Q: What are the target and the starting design?

A: The target is a PemK/MazF family toxin from a type II toxin-antitoxin system in Gimesia, and the design is a 65-residue minibinder.

Target sequence: MTMQRSDVILVEIPFIGAQGSKVRPALVLQNDVLNSQLNETIIAEITSNTRQRSRSNNVLIELTTPAGSASGLLTDSLVRCNRLHTISQSDIQRVIGSLSADLMQQVEQALKNALDM

Starting binder: DDDDMDGAYPILFDFYKEEDAILAAGSSAAPVLIEKLTEKYAKKLAEFYAEMAKKRAERALKKQQ

Here is the predicted structure of the unmutated complex.
Amino acid sequence: MTMQRSDVILVEIPFIGAQGSKVRPALVLQNDVLNSQLNETIIAEITSNTRQRSRSNNVLIELTTPAGSASGLLTDSLVRCNRLHTISQSDIQRVIGSLSADLMQQVEQALKNALDM
Amino acid sequence: DDDDMDGAYPILFDFYKEEDAILAAGSSAAPVLIEKLTEKYAKKLAEFYAEMAKKRAERALKKQQ
């Protein structure tokens, strides 16, 4: 597996319980030392629903920016830094892009906000 | 939480699966096959987005009532 922290991935995860899995975009958050040592990783959910874009726990990704266009996402989206999951690395279906260092700094702040750090 | 537009990602994943199969076959025709595949999935995505726009318009009309 070649995924890294800041990669945007497609995963098949039973987020919703009884409804079964859908292929969804997500952001890899776990540091790469742990990614190389463990069978699991930590991700944040990504949603195309941008209505909550002003919340401090969300990071807006706009496809009209060079940084956003590199993400591999299909439409403007939010990284939801309060929606965290530990998943098996074997559940990762594909890496479709990555976030810039600048966007990852915003993700870092949103994680701190969500976790009160 | 409105996940309607995220329904496009299974379509994208299906595209990648078919693309991978074409590349794995090793055919010299792969570039032409991928071009046609890309056109096929661009149409599927456009149809998905058109259906989502139709559903949003129907919800908006219903709310006015």

All structures and outcomes here are computed, and none has been measured in an experiment.

Q: How does the binder sit?

A: Its first helix lies across target strands and loops. Binder Asp6 forms a salt bridge with target Arg24 and hydrogen-bonds to Ser48. Binder Tyr9 nestles among target Leu10, Pro25, Leu73 and Leu74, hydrogen-bonding to the Leu74 backbone. Further along, binder Phe13 covers target Leu10, Val23 and Gln93, while binder Tyr16 and Asp20 meet target Arg94. Each trial edits the template, the best binder so far.

Q: What does Asp2→Gln + Tyr16→Gln do?

A: It is predicted to bind more weakly. Loop residue 2 lets go of target Asn49. Gln16 hydrogen-bonds to target Arg94 but lacks the tyrosine's contact with Ile96, perhaps a poor exchange for a broad ring.

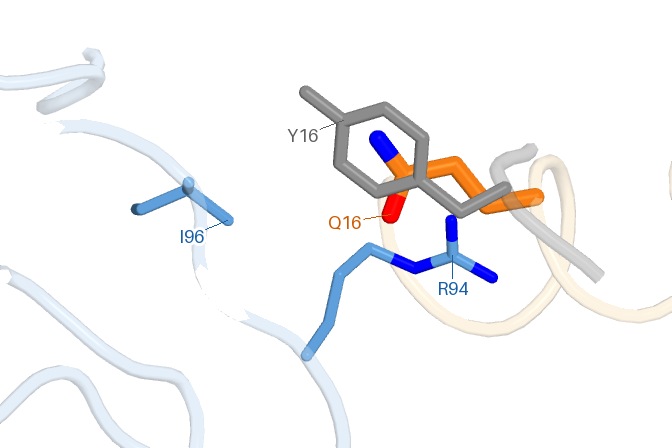
Tyr16→Gln is shown by target Arg94 and Ile96, with the old side chain gray, the new one orange and target residues blue. Each close-up shows one of several predicted models, with close polar atoms joined by dashes; the text goes by what most predictions agree on, which may be fewer bonds.

Q: And Tyr9→Trp + Tyr16→Glu?

A: This comes out far behind in the prediction, with no reliable placement of the binder. Both tyrosines touched hydrophobic target residues. Tryptophan may be too bulky and glutamate too polar, but the new contacts are unknown.

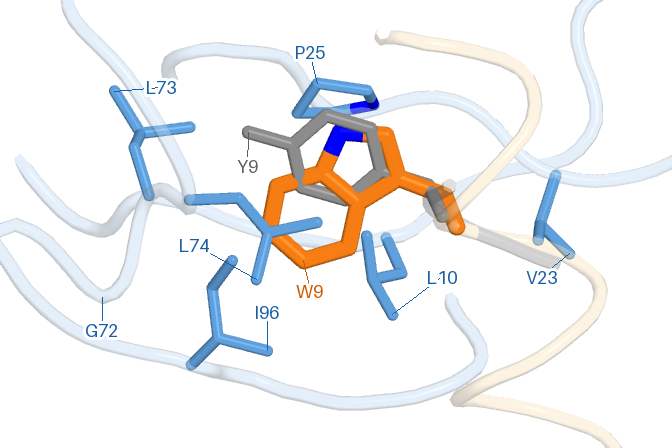
Tyr9→Trp appears with target Leu10, Pro25, Leu73 and Leu74.

Q: What about Pro10→Tyr + Asp20→Glu?

A: The pair is expected to hurt. Binder Tyr10 rests against target Val23, which proline only grazed, but Glu20 loses the salt bridge to target Arg94. Binder Asp6 also gives up hydrogen bonds to target Ser48, while binder Asp3 gains one.

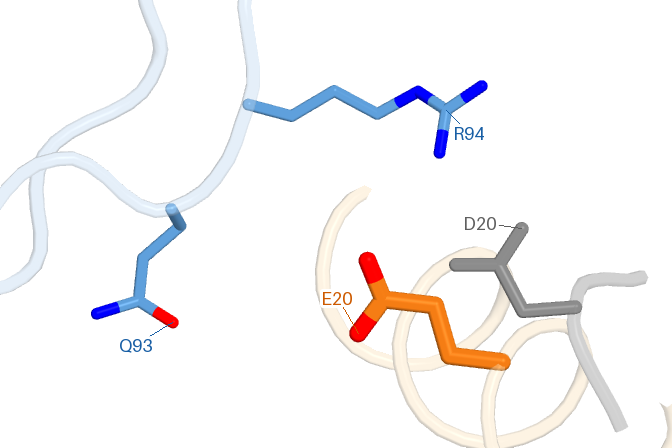
Asp20→Glu is shown beside target Gln93 and Arg94.

Q: How does Phe13→Leu + Glu35→Lys fare?

A: It is predicted to bind more tightly and becomes the template. Leu13 keeps phenylalanine's target partners, Leu10, Val23 and Gln93, and binder Pro10 settles against Val23. The smaller side chain may let the helix seat better. Position 35, in the second helix, has no lasting target contact either way, though its charge reversal could contribute.

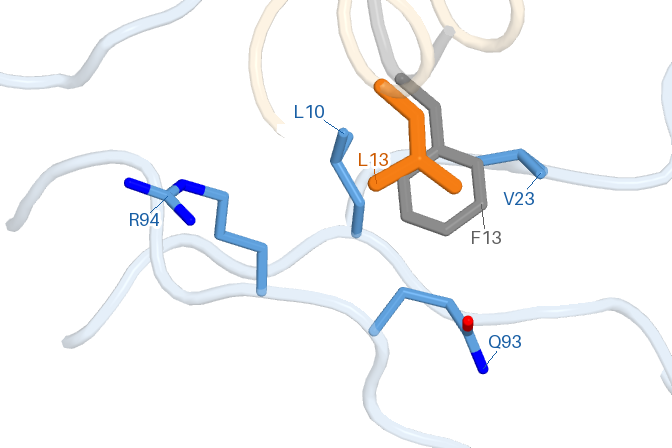
Phe13→Leu appears among target Leu10, Val23 and Gln93.

Q: What comes of Asp4→Asn + Tyr9→Leu?

A: The prediction puts it far behind, and the pose is uncertain. Asp4 had no stable target contact, so suspicion falls on position 9: leucine is hydrophobic but has neither tyrosine's ring nor a hydroxyl for the target's Leu74 backbone.

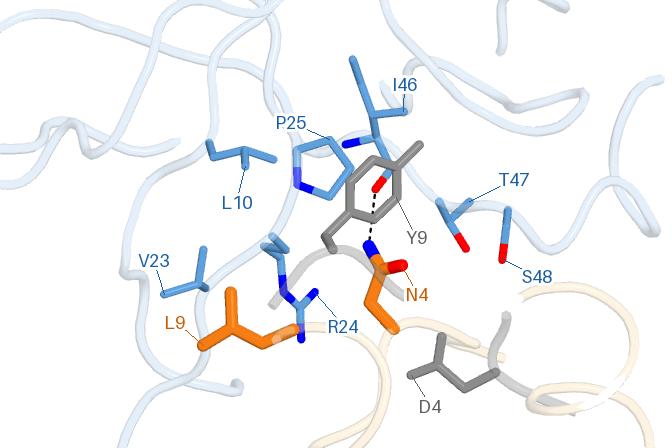
Tyr9→Leu and Asp4→Asn are drawn with target Leu10, Pro25 and Ser48.

Q: And Asp3→Gln + Ala8→Met?

A: This scores below the template. Position 3 stays free of the target. Met8 reaches target Leu74 and Thr75, where alanine only brushed Leu74, but binder Asp6 loses packing against target Thr47 and Ser48. The added bulk may nudge the helix.

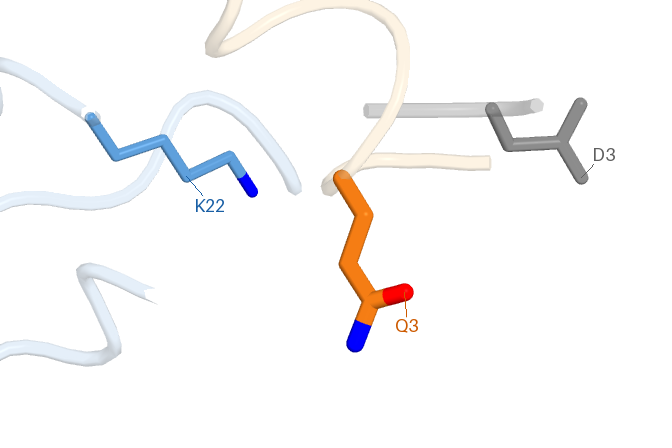
Asp3→Gln is shown near target Lys22, with the old binder laid onto the new pose.

Q: What does Pro10→Glu + Ala29→Ser do?

A: It comes out about level in the prediction, so the template stays. Glu10 touches target Val23 as proline did, and position 29 remains off the interface. Binder Asp6 loses hydrogen bonds to target Ser48, but new Ser48 contacts from binder Asp3 and Met5 may compensate.

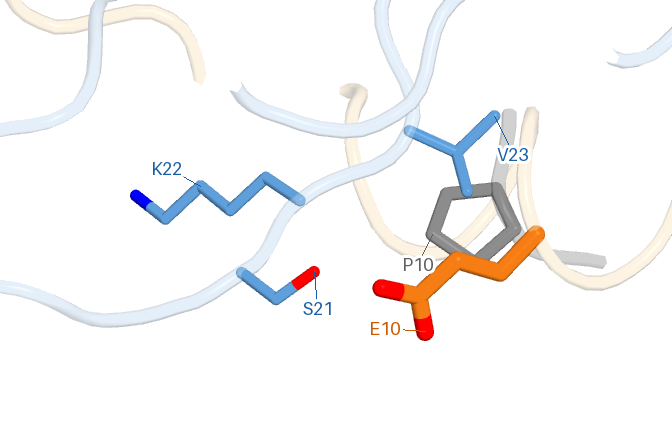
Pro10→Glu appears beside target Ser21, Lys22 and Val23.

Q: How about Tyr9→Arg + Tyr49→Arg?

A: It is expected to hurt badly, and no trustworthy pose emerges. Binder Tyr49, in the second helix, had leaned on target Thr75. The likelier problem is Arg9, which would bring a charge into a largely hydrophobic pocket.

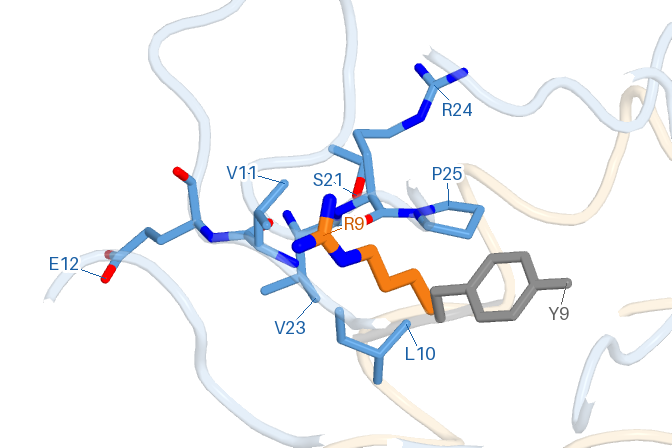
Tyr9→Arg is drawn near target Leu10, Val23 and Pro25, with the variant laid onto the earlier design's pose.

Q: And Asp6→Leu + Leu13→Met?

A: Weaker binding is predicted. Met13 keeps leucine's partners. Leu6 still touches target Arg24, but its side chain cannot form the salt bridge or the hydrogen bonds to target Ser48. Binder Asp3 steps in at target Thr47 and Ser48, apparently not enough, and binder Tyr9 slips off target Leu73.

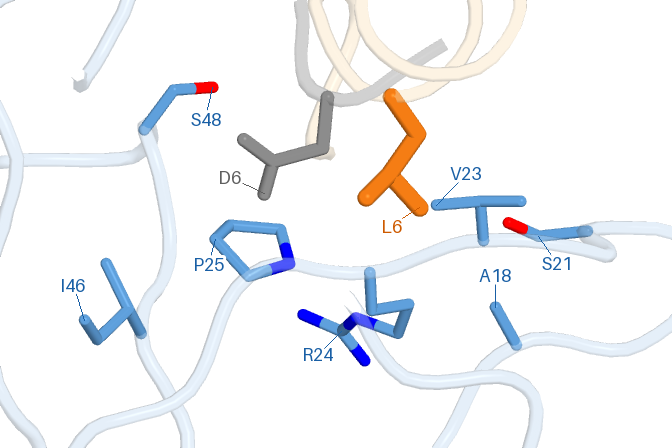
Asp6→Leu is shown with target Arg24 and Ser48.

Q: What happens with Leu13→Val + Leu45→Pro?

A: The variant scores far below the template. The shorter Val13 misses target Val23, Pro45 loses leucine's faint contact with target Leu74, and binder Asp6 loosens from target Arg24 and Thr47. Proline may also disrupt the second helix, so either edit could be responsible.

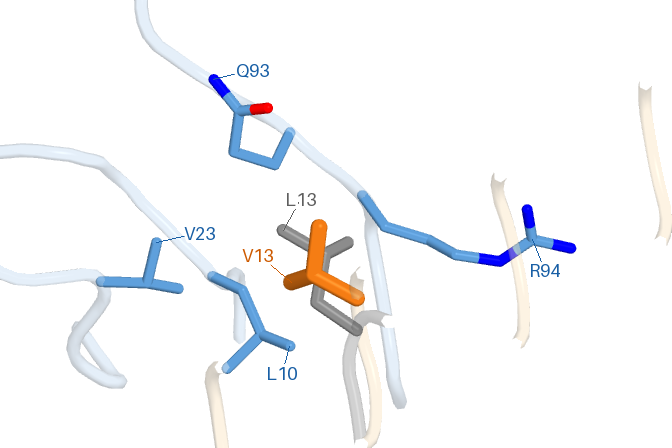
Leu13→Val appears among target Leu10, Val23 and Gln93.

Q: What about Asp1→Gln + Asp4→Glu?

A: Predicted binding is essentially unchanged, and the template stays. Neither loop position holds the target steadily before or after, which may explain the tolerance.

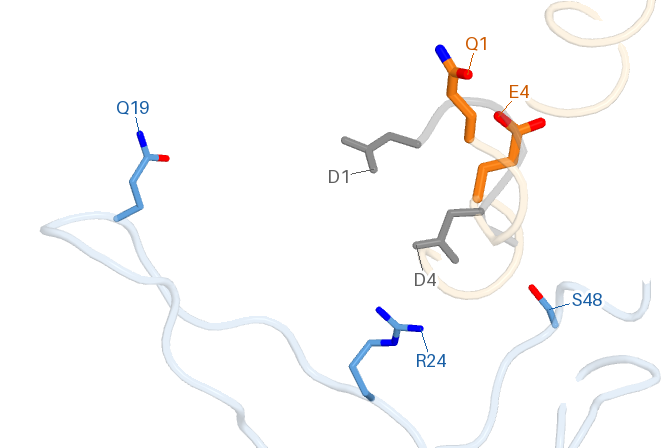
Asp1→Gln and Asp4→Glu are drawn with target Gln19, Arg24 and Ser48.

Q: And Asp6→His + Tyr9→Gly?

A: This is predicted to bind much more weakly. The pose shifts: His6 loses aspartate's polar network and merely grazes target Lys22, while Gly9 has no side chain to fill the pocket. Binder Asp4 picks up hydrogen bonds to target Thr47 and Ser48, seemingly a poor substitute.

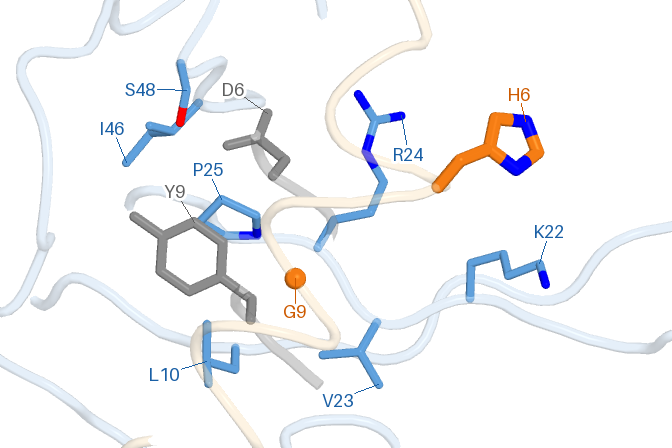
Tyr9→Gly and Asp6→His are shown with target Leu10, Lys22, Arg24 and Pro25.

Q: How does Tyr16→Ala + Asp20→Glu fare?

A: It falls far behind in the prediction. Glu20 keeps the salt bridge to target Arg94 this time, which points toward the missing ring. Ala16 hardly reaches Arg94 and loses target Ile96, while binder Pro10 and Leu13 lose contact with target Val23 and Leu10, respectively.

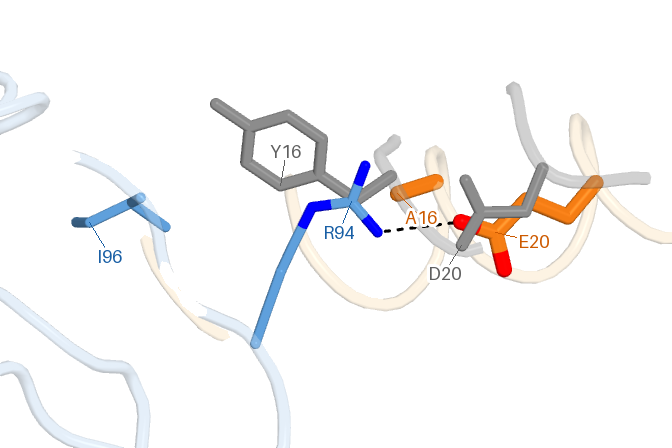
Tyr16→Ala and Asp20→Glu appear beside target Arg94 and Ile96.

Q: What does Asp4→Asn + Tyr49→Arg do?

A: It comes out ahead in the prediction and becomes the template. Arg49 trades packing against target Thr75 for a hydrogen bond to the target's Leu74 backbone, and Asn4 brushes target Ser48 and Asn49. Binder Met5 now meets Thr75, and binder Asp6 hydrogen-bonds to target Thr47. Neither edit can take sole credit. Each appeared earlier alongside a Tyr9 replacement, which suggests that losing Tyr9 drove those setbacks.

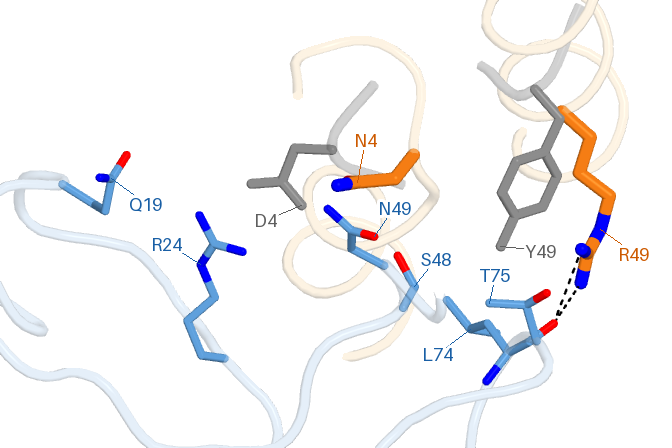
Tyr49→Arg and Asp4→Asn are drawn with target Ser48, Asn49, Leu74 and Thr75.

Q: And Asn4→Gln + Arg49→Gln?

A: That is expected to hurt. Gln49 loses the hydrogen bond to target Leu74, perhaps lacking arginine's reach. Gln4 skims only target Ser48, against which binder Asp6 no longer packs.

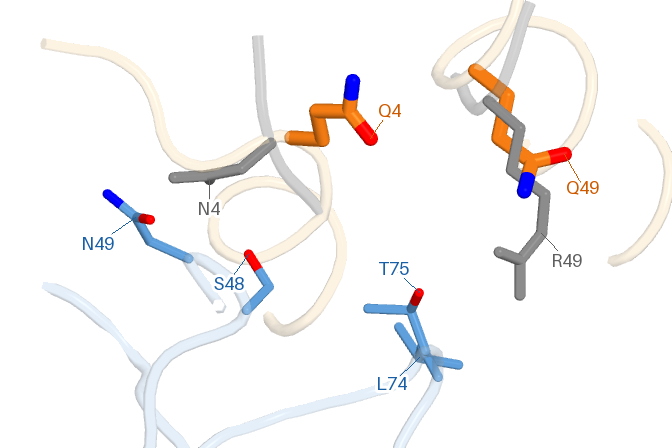
Asn4→Gln and Arg49→Gln are shown with target Ser48, Asn49, Leu74 and Thr75.

Q: What about Leu13→Gln + Tyr16→Phe?

A: It scores below the template. Phe16 preserves the ring's contacts with target Arg94 and Ile96. Gln13 gains a hydrogen bond to target Gln93 but leaves target Leu10, and binder Pro10 comes off target Val23. A polar side chain probably suits this greasy patch less well.

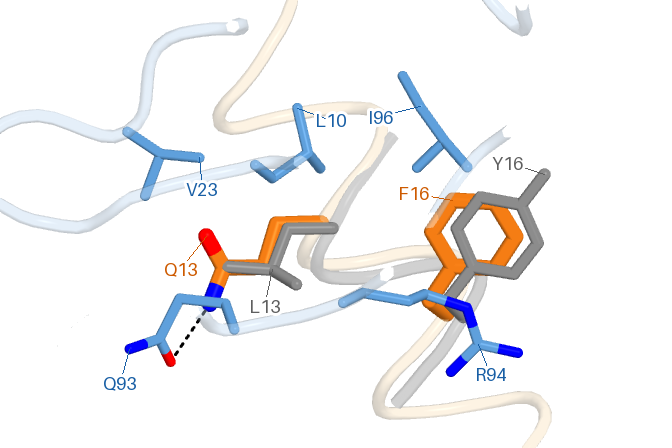
Leu13→Gln and Tyr16→Phe appear with target Leu10, Val23, Gln93, Arg94 and Ile96.

Q: Which design is best overall?

A: The one carrying Asp4→Asn + Phe13→Leu + Glu35→Lys + Tyr49→Arg. It is predicted to bind far more tightly than the start, with a confidently modelled interface.

Final binder: DDDNMDGAYPILLDFYKEEDAILAAGSSAAPVLIKKLTEKYAKKLAEFRAEMAKKRAERALKKQQ

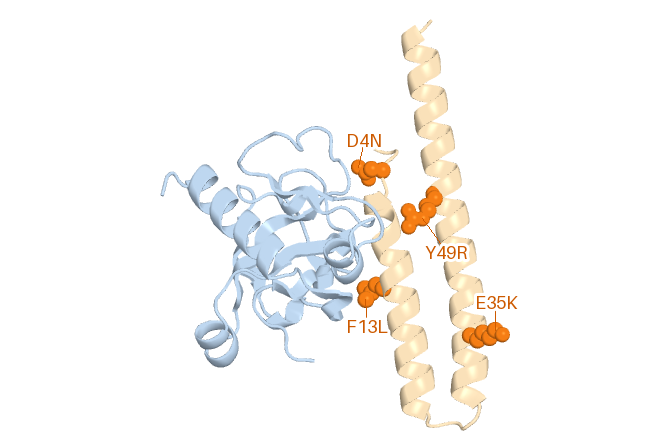
The whole final complex shows the target in pale blue, the binder in pale orange and the side chains changed from the start as orange spheres.

Q: So what does this target want from a binder?

A: The predictions favor a helix anchored by tyrosine at binder position 9, filling the hydrophobic pocket and hydrogen-bonding to the target's Leu74 backbone. They favor aspartate at 6 for target Arg24, Thr47 and Ser48, leucine at 13 for target Leu10 and Val23, and an aromatic ring at 16 over target Arg94 and Ile96. Aspartate at 20 pairs with Arg94, and arginine at 49 adds a hydrogen bond to Leu74.

They disfavor replacing Tyr9 or Asp6, small or polar side chains at 13 and 16, and possibly proline within the second helix. Since the edits came in pairs, these preferences remain inferences.